Interviewer: The binder covers a patch of archease, an archaeal protein, where a helical stretch rich in acidic and aromatic residues lies beside strands and a loop.

The target sequence is: MPYRYLEDIATADAAFEVEGKTLEELFRDAAIATFEVMADTGTVKPEVTREIELENEDVDNLLFDWLSELVYLKDAESLIFSRFDVNIRKNDAYKLKATVSGEPINQREHSLRSDVKAVTYHMFEVKKTGENWTARVVLDI

The starting design, a helical minibinder of 84 residues, is: MEEAIREAREVLREMEEFVRRYDFTEREYRRYLHAFMRYLYGRLRRLKKEYPPEVFRRLLVIYEGIIREFRELVEERLRERRAR

Folding the sequences together gives this model.
């Protein structure tokens, strides 16, 4: 698994670390880790699609905005996502374009777990180590 | 530091008054919650550049607490709406 949960966090929080060879991999796998807190994404059909465009000079703020937008869409539209196709380019700033897919929350068909209320900046970190990107994210559940 | 805290609490007070004054749809309440969170996190990004890391970490805890206060109000309004 390209991410792992951090078990020493209080019960009101969930936390993970993720690693990827590219920013696209990092962002995709962070989204998967976030939604796996809420449901078994293997039970979520990619039938409803949303497009997301974000821009930021700082990659850490871009990741924060990315995950926060996903949590917003989950809340506002009652969706769970299971597919994340991410493209990131950098010129002056990082520009993200993504297509995300899932379906309406269905308590009978989805193995629901915990709700993610927000992404937090608590212990939030994105760094490049050697050739890989890593991130640490704490979620308010 | 005290100014940054006072400013965040003033925004909270204004948004609480706004949310209490009107009866919104569930989508609207959630939109305002996320707009409030984005606004305060945007301010935190600027404060990170202005303060030493230890001071910023204290501001972060306070700002996240303020966000939780507003979320609790929004969730209360949502429960009231569902009960009608």
């Amino acid at each position: 698994m390209p991410y792992r949960y951090l078990e020493d966090i209080a019960t009101a929080d969930a936390a993970f670390e993720v690693e990827g060879k590219t920013l696209e991999e990092l962002f995709r796998d962070a989204a998967i880790a976030t939604f796996e807190v809420m449901a078994d994404t293997g039970t979520v059909k990619p039938e409803v699609t949303r497009e997301i465009e974000l821009e930021n000079e700082d990659v850490d703020n871009l990741l924060f905005d990315w995950l926060s937008e996903l949590v917003y869409l989950k809340d506002a539209e009652s969706l769970i996502f299971s597919r994340f196709d991410v493209n990131i380019r950098k010129n002056d700033a990082y520009k993200l374009k993504a297509t995300v897919s899932g379906e309406p929350i269905n308590q009978r068909e989805h193995s629901l777990r915990s709700d993610v209320k927000a992404v937090t900046y608590h212990m939030f970190e994105v760094k490049k180590t050697g050739e890989n990107w890593t991130a640490r994210v704490v979620l308010d559940i | 530091m005290e100014e940054a805290i006072r400013e965040a609490r003033e925004v909270l007070r204004e948004m609480e008054e706004f949310v209490r004054r009107y009866d919104f749809t569930e989508r609207e309440y959630r939109r305002y919650l996320h707009a409030f969170m984005r606004y305060l996190y945007g301010r935190l990004r600027r404060l990170k550049k202005e303060y030493p890391p230890e001071v910023f970490r204290r501001l972060l805890v306070i700002y996240e607490g303020i966000i939780r206060e507003f979320r609790e109000l929004v969730e209360e309004r949502l429960r009231e709406r569902r009960a009608r």

What kind of evidence do we have?

Designer: Every structure and outcome here is a computer prediction, and none comes from a laboratory measurement. Each variant is built on the current lead and compared with it.

Interviewer: In the binder's second helix, Arg31 rests against the target's Tyr72. What does Arg31 to Ile do?

Designer: It is predicted to stabilize the complex, and this variant becomes the current lead. Ile31 sits against the target's Ala76, while the binder's Arg27 loses its salt bridge to target Glu77. A compact hydrophobic side chain probably suits this spot better than a long charged one.

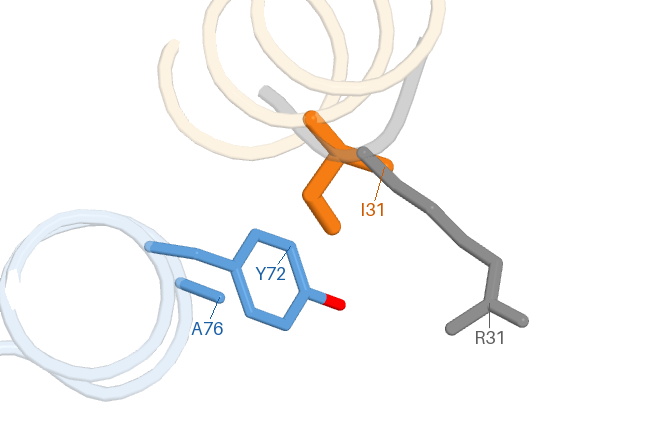
Arg31 to Ile is shown with the old side chain in gray, the new one in orange, and target Tyr72 and Ala76 in blue. Only one of the repeated predictions is pictured each time, with dashes for its possible hydrogen bonds; some don't hold up in repeat predictions, and the text doesn't count them.

Interviewer: Farther along that helix, Arg45 touches the target's Asn61, forms a salt bridge with its Asp65 and hydrogen-bonds to its Tyr121. What about Arg45 to Met?

Designer: Predicted binding is about the same, so the lead stays. Methionine lies against target Asn61, Phe64 and Tyr121, and salt bridges form from binder Lys48 to target Asp60 and from binder Lys49 to target Glu57 and Asp58. These gains may offset the lost polar bonds.

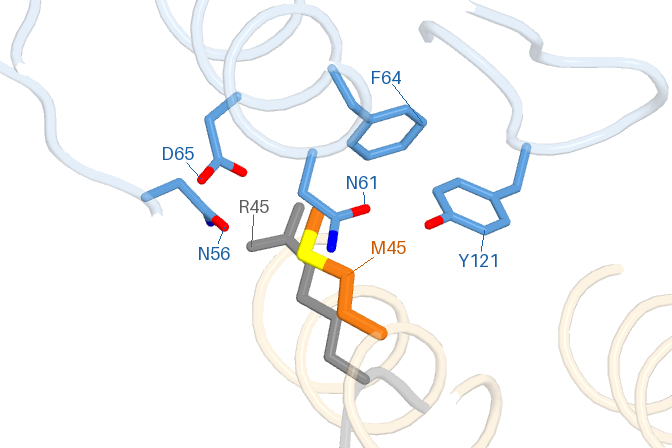
Arg45 to Met is shown with target Asn61, Phe64, Asp65 and Tyr121.

Interviewer: Arg57, in the binder's third helix, has no lasting contact with the target. How does Arg57 to Glu fare?

Designer: The prediction hardly moves, and the replacement is not kept. Glutamate finds no steady partner either, which is presumably why reversing the charge matters so little.

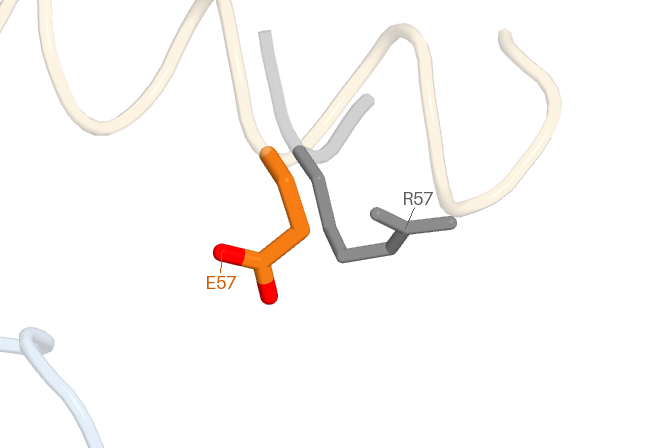
Arg57 to Glu is shown with no target residue near enough to draw.

Interviewer: Also in the third helix, Glu64 hydrogen-bonds to the backbone of target Tyr121. What happens with Glu64 to Leu?

Designer: That variant is predicted to bind far worse. It has no reliably modelled position on the target, so its contacts cannot be described. Leucine's side chain cannot make the hydrogen bond, which may be part of the cause.

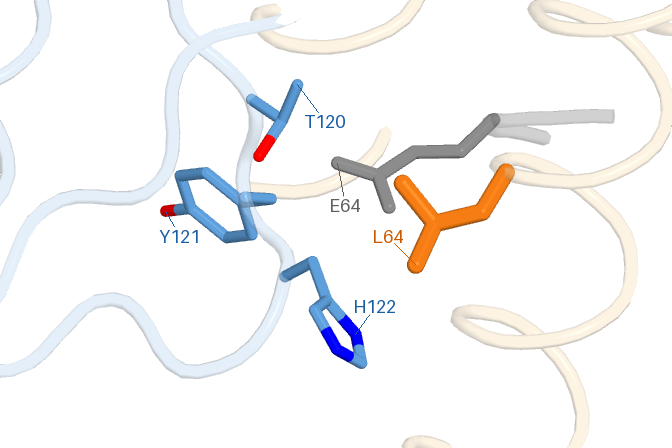
Glu64 to Leu is shown beside target Thr120, Tyr121 and His122.

Interviewer: His34, in the binder's second helix, nestles against target Val71, Tyr72 and Asp75, and hydrogen-bonds to that aspartate. And His34 to Tyr?

Designer: It is predicted to destabilize the complex greatly. Tyrosine still meets target Tyr72, but now touches Ser68 and hydrogen-bonds to Glu69, leaving Val71 and Asp75 behind. The larger ring apparently cannot occupy histidine's niche.

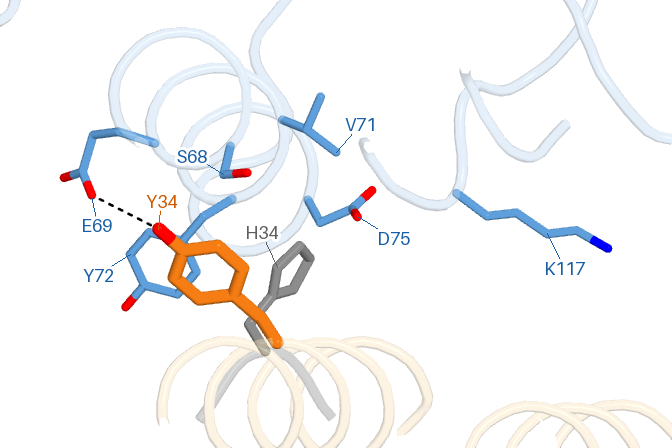
His34 to Tyr is shown among target Ser68, Glu69, Val71, Tyr72 and Asp75.

Interviewer: The lead's Ile31 leans on target Ala76. What follows from Ile31 to Gly?

Designer: Much worse binding is predicted, so isoleucine stays. Glycine only grazes target Tyr72. It has no side chain to fill the space, and its flexibility may also loosen the helix.

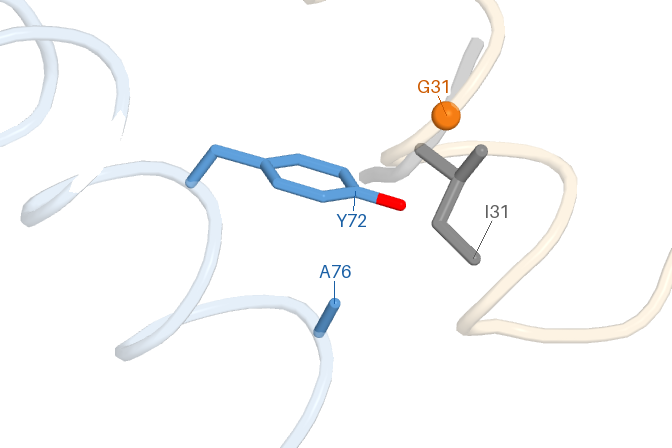
Ile31 to Gly is shown with target Tyr72 and Ala76.

Interviewer: Tyr41, in the binder's second helix, lies against the target's Phe64 and Tyr121. How about Tyr41 to Leu?

Designer: This variant is predicted to bind far worse. Leucine touches the same target residues, so the partners alone don't explain the loss. Perhaps a broad, flat ring fits these aromatic neighbours in a way that a smaller, branched side chain cannot.

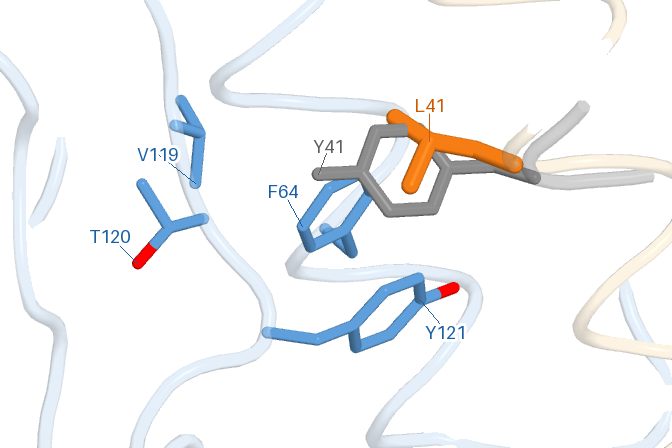
Tyr41 to Leu is shown with target Phe64, Val119, Thr120 and Tyr121.

Interviewer: Back at the binder's His34, with its hydrogen bond to target Asp75 and its contact with Val71 and Tyr72, what does His34 to Lys give?

Designer: The replacement is predicted to destabilize the complex severely, and no trustworthy bound arrangement emerges. A positive charge near the aspartate seems insufficient. Taken with the tyrosine variant, this suggests that histidine's size and hydrogen-bonding geometry both matter.

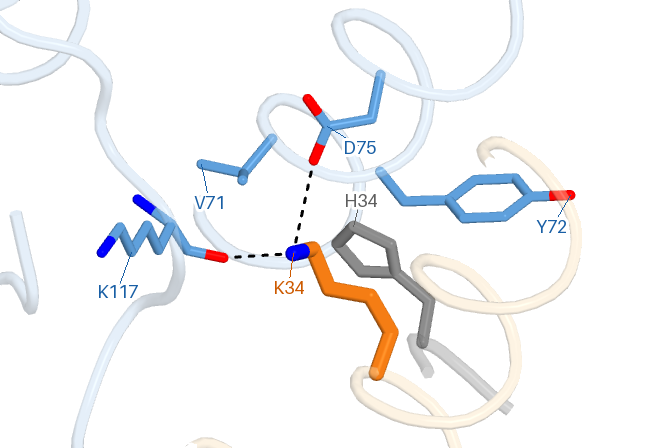
His34 to Lys is shown with target Val71, Tyr72, Asp75 and Lys117.

Interviewer: The binder's Arg45 reaches target Asn61, Asp65 and Tyr121. What is the effect of Arg45 to Ala?

Designer: The variant is predicted to bind much worse. Alanine scarcely reaches target Asn61 and Tyr121, and binder Arg71 comes away from target Lys117. The binder's Lys48 and Lys49 gain the same salt bridges as in the methionine variant, so methionine's own packing is probably what makes that earlier replacement tolerable.

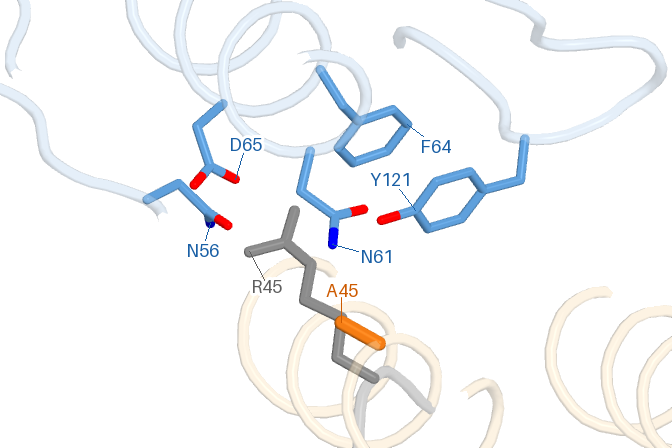
Arg45 to Ala is shown with target Asn61, Phe64, Asp65 and Tyr121.

Interviewer: With those same arginine contacts at stake, what about Arg45 to Lys?

Designer: Predicted stability is essentially unchanged, and the lead keeps arginine. Lysine runs along target Asn61 and Tyr121 and preserves the salt bridge to Asp65. The hydrogen bond to Tyr121 therefore looks dispensable.

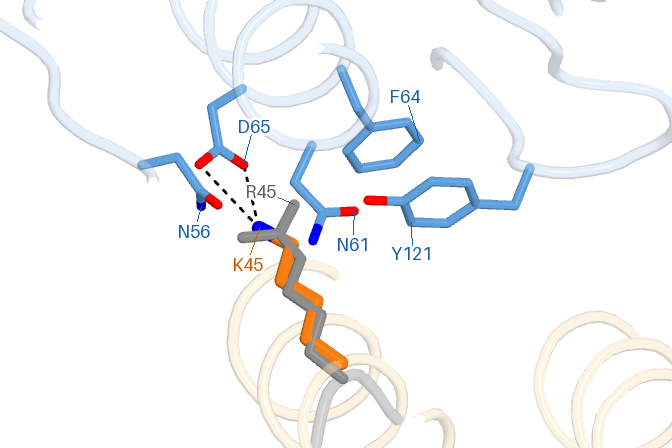
Arg45 to Lys is shown beside target Asn61, Phe64, Asp65 and Tyr121.

Interviewer: In the current lead, Arg27 of the second helix touches target Ala76 and hydrogen-bonds to its backbone. How does Arg27 to Glu compare?

Designer: It is predicted to bind worse. Glutamate keeps the contact with Ala76 but lacks the hydrogen bond. It also brings negative charge near the target's Asp75 and Glu77, so repulsion is a plausible cause.

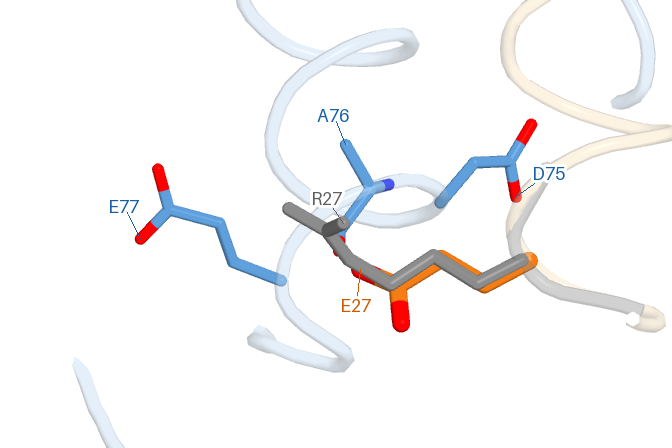
Arg27 to Glu is shown with target Asp75, Ala76 and Glu77.

Interviewer: Leu60, in the binder's third helix, presses on target Tyr121. What does Leu60 to Val do?

Designer: It is predicted to stabilize the complex greatly, and Val60 joins Ile31 in the current lead. Valine still touches target Tyr121, and now binder Leu44 does too. The binder's Tyr41 and Arg45 gain hydrogen bonds to the target backbone, at Val119 and Asn61 respectively. The shorter side chain may let the surrounding residues settle closer.

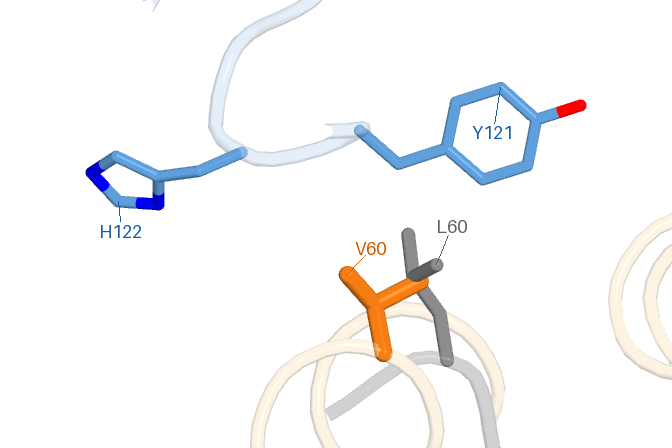
Leu60 to Val is shown beside target Tyr121 and His122.

Interviewer: Arg30, in the binder's second helix, lies against target Asp75. What comes of Arg30 to Tyr?

Designer: Better binding is predicted, so Tyr30 is carried forward as well. The ring covers both Asp75 and Ala76 of the target. That broader contact seems to outweigh the losses: binder His34 no longer packs against Asp75, though their hydrogen bond remains, and binder Lys48 gives up its salt bridge to target Asp60.

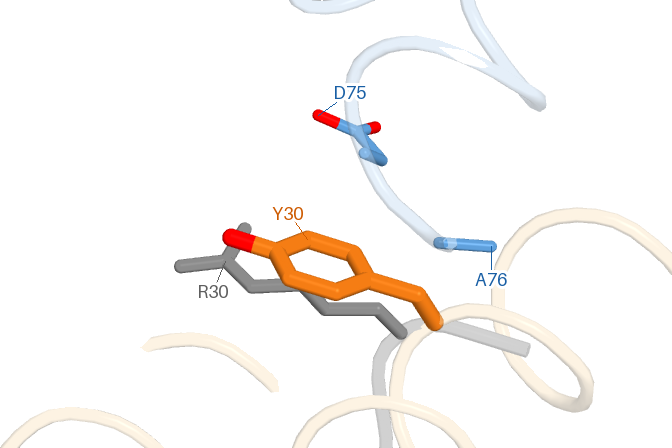
Arg30 to Tyr is shown with target Asp75 and Ala76.

Interviewer: In this lead, Arg27 simply rests on target Ala76. What about Arg27 to Val?

Designer: The variant is predicted to bind about as well, and the lead stands. Valine only brushes Ala76, which suggests that close packing from this position contributes little.

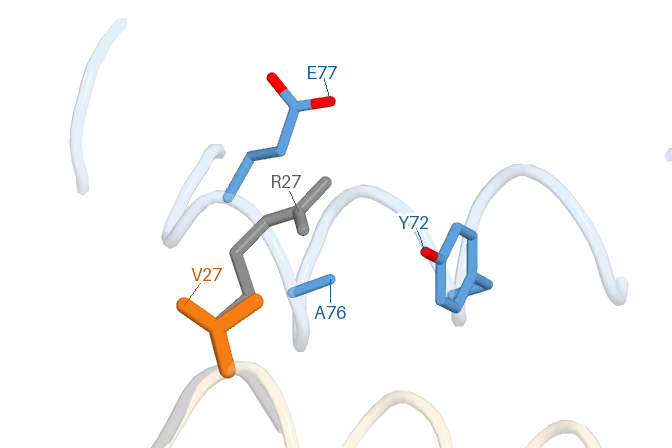
Arg27 to Val is shown with target Tyr72, Ala76 and Glu77.

Interviewer: Arg38, in the binder's second helix, pairs with target Glu69 in the starting design, but now only skims Glu69 and Tyr72. How does Arg38 to Lys fare?

Designer: There is no appreciable change in predicted binding, so arginine remains. Lysine makes no persistent contact with the target, and there is probably little here to lose.

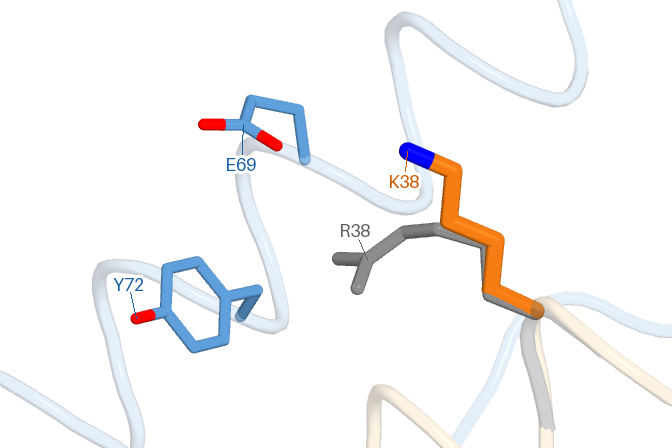
Arg38 to Lys is shown with target Glu69 and Tyr72.

Interviewer: The binder's Arg45 now hydrogen-bonds to target Asn61 and Tyr121 while pairing with Asp65. What happens with Arg45 to Phe?

Designer: It comes out roughly level in predicted stability and is not adopted. The ring lies against target Asn61, Phe64 and Tyr121. Binder Phe56 gains contact with Tyr121 as binder Leu44 loses it, and binder Arg71 packs against target Asp140. As with methionine, nonpolar packing appears able to stand in for arginine's polar bonds.

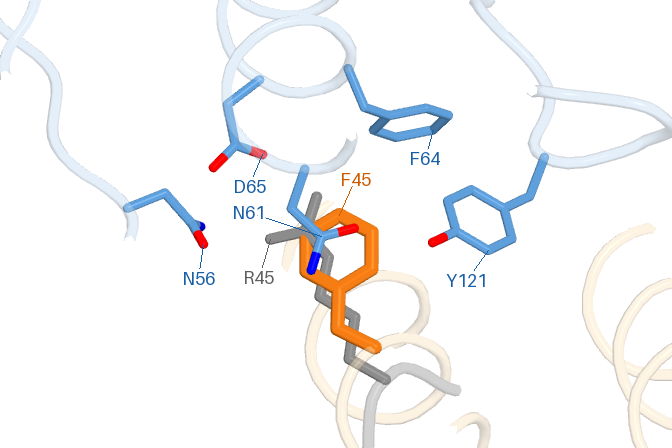
Arg45 to Phe is shown among target Asn61, Phe64, Asp65 and Tyr121.

Interviewer: The lead's Glu64 touches target Thr120 and still bonds to the backbone of Tyr121. And Glu64 to Phe?

Designer: That is predicted to destabilize the complex. Phenylalanine contacts both target residues, and binder Met37 picks up target Ala118, but the hydrogen bond is gone. Since leucine also loses ground here, the loop's backbone seems to favor a polar partner.

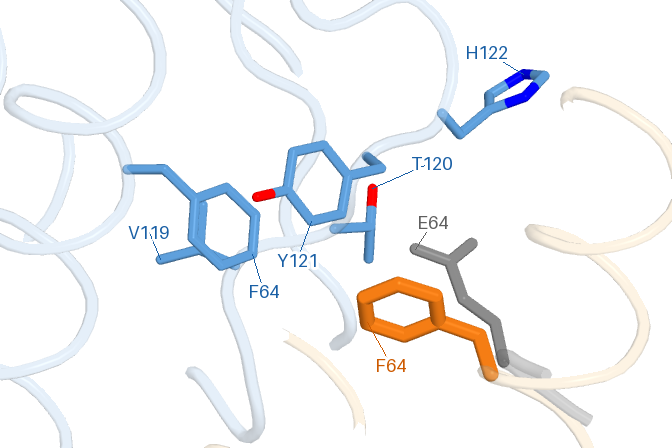
Glu64 to Phe is shown with target Val119, Thr120, Tyr121 and His122.

Interviewer: Returning to the binder's Arg27, which rests on target Ala76, what does Arg27 to Ala give?

Designer: Predicted binding stays much the same, and the lead is unchanged. Alanine makes only faint contact with Ala76. With both alanine and valine tolerated, glutamate's penalty more likely reflects its charge, although that comparison involves an earlier lead.

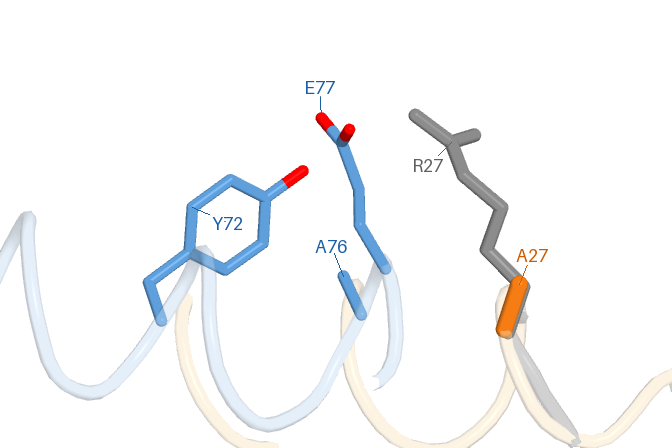
Arg27 to Ala is shown beside target Tyr72, Ala76 and Glu77.

Interviewer: Which design ranks highest overall?

Designer: The one combining Arg31 to Ile, Leu60 to Val and Arg30 to Tyr. It is predicted to bind far better than the starting design, and its interface is modelled with confidence.

Its sequence is: MEEAIREAREVLREMEEFVRRYDFTEREYYIYLHAFMRYLYGRLRRLKKEYPPEVFRRLVVIYEGIIREFRELVEERLRERRAR

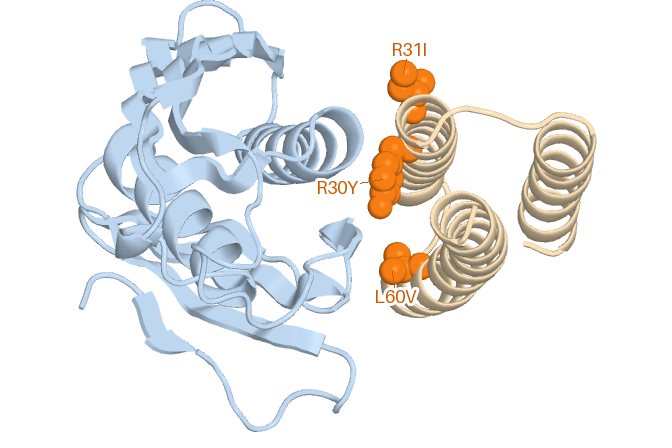
The whole final complex is shown with the target in pale blue, the binder in pale orange, and the side chains that differ from the start as orange spheres.

Interviewer: So what does this target want from a binder?

Designer: The predictions favor a close fit around the target's Phe64 and Tyr121. On the binder, that means an aromatic Tyr41, a compact Val60, and a side chain at position 45 large enough to reach the surface, whether arginine, lysine, methionine or phenylalanine. They also favor hydrogen bonds from binder His34 to target Asp75 and from binder Glu64 to the backbone of target Tyr121.

Along the target's helix, the binder's Tyr30 and Ile31 are preferred to arginines, with Tyr30 covering target Asp75 and Ala76, and Ile31 meeting target Tyr72 in the final design. Salt bridges from binder Arg68 and Arg71 to target Asp140, and from binder Glu75 to target Lys117, round out the interface, though no variant tests their worth.

Binder positions 27, 38 and 57 look more forgiving, provided 27 is not acidic. The predictions argue against stripping the side chain at 31 or 45, trading Tyr41 for leucine, putting tyrosine or lysine at 34, or making 64 hydrophobic.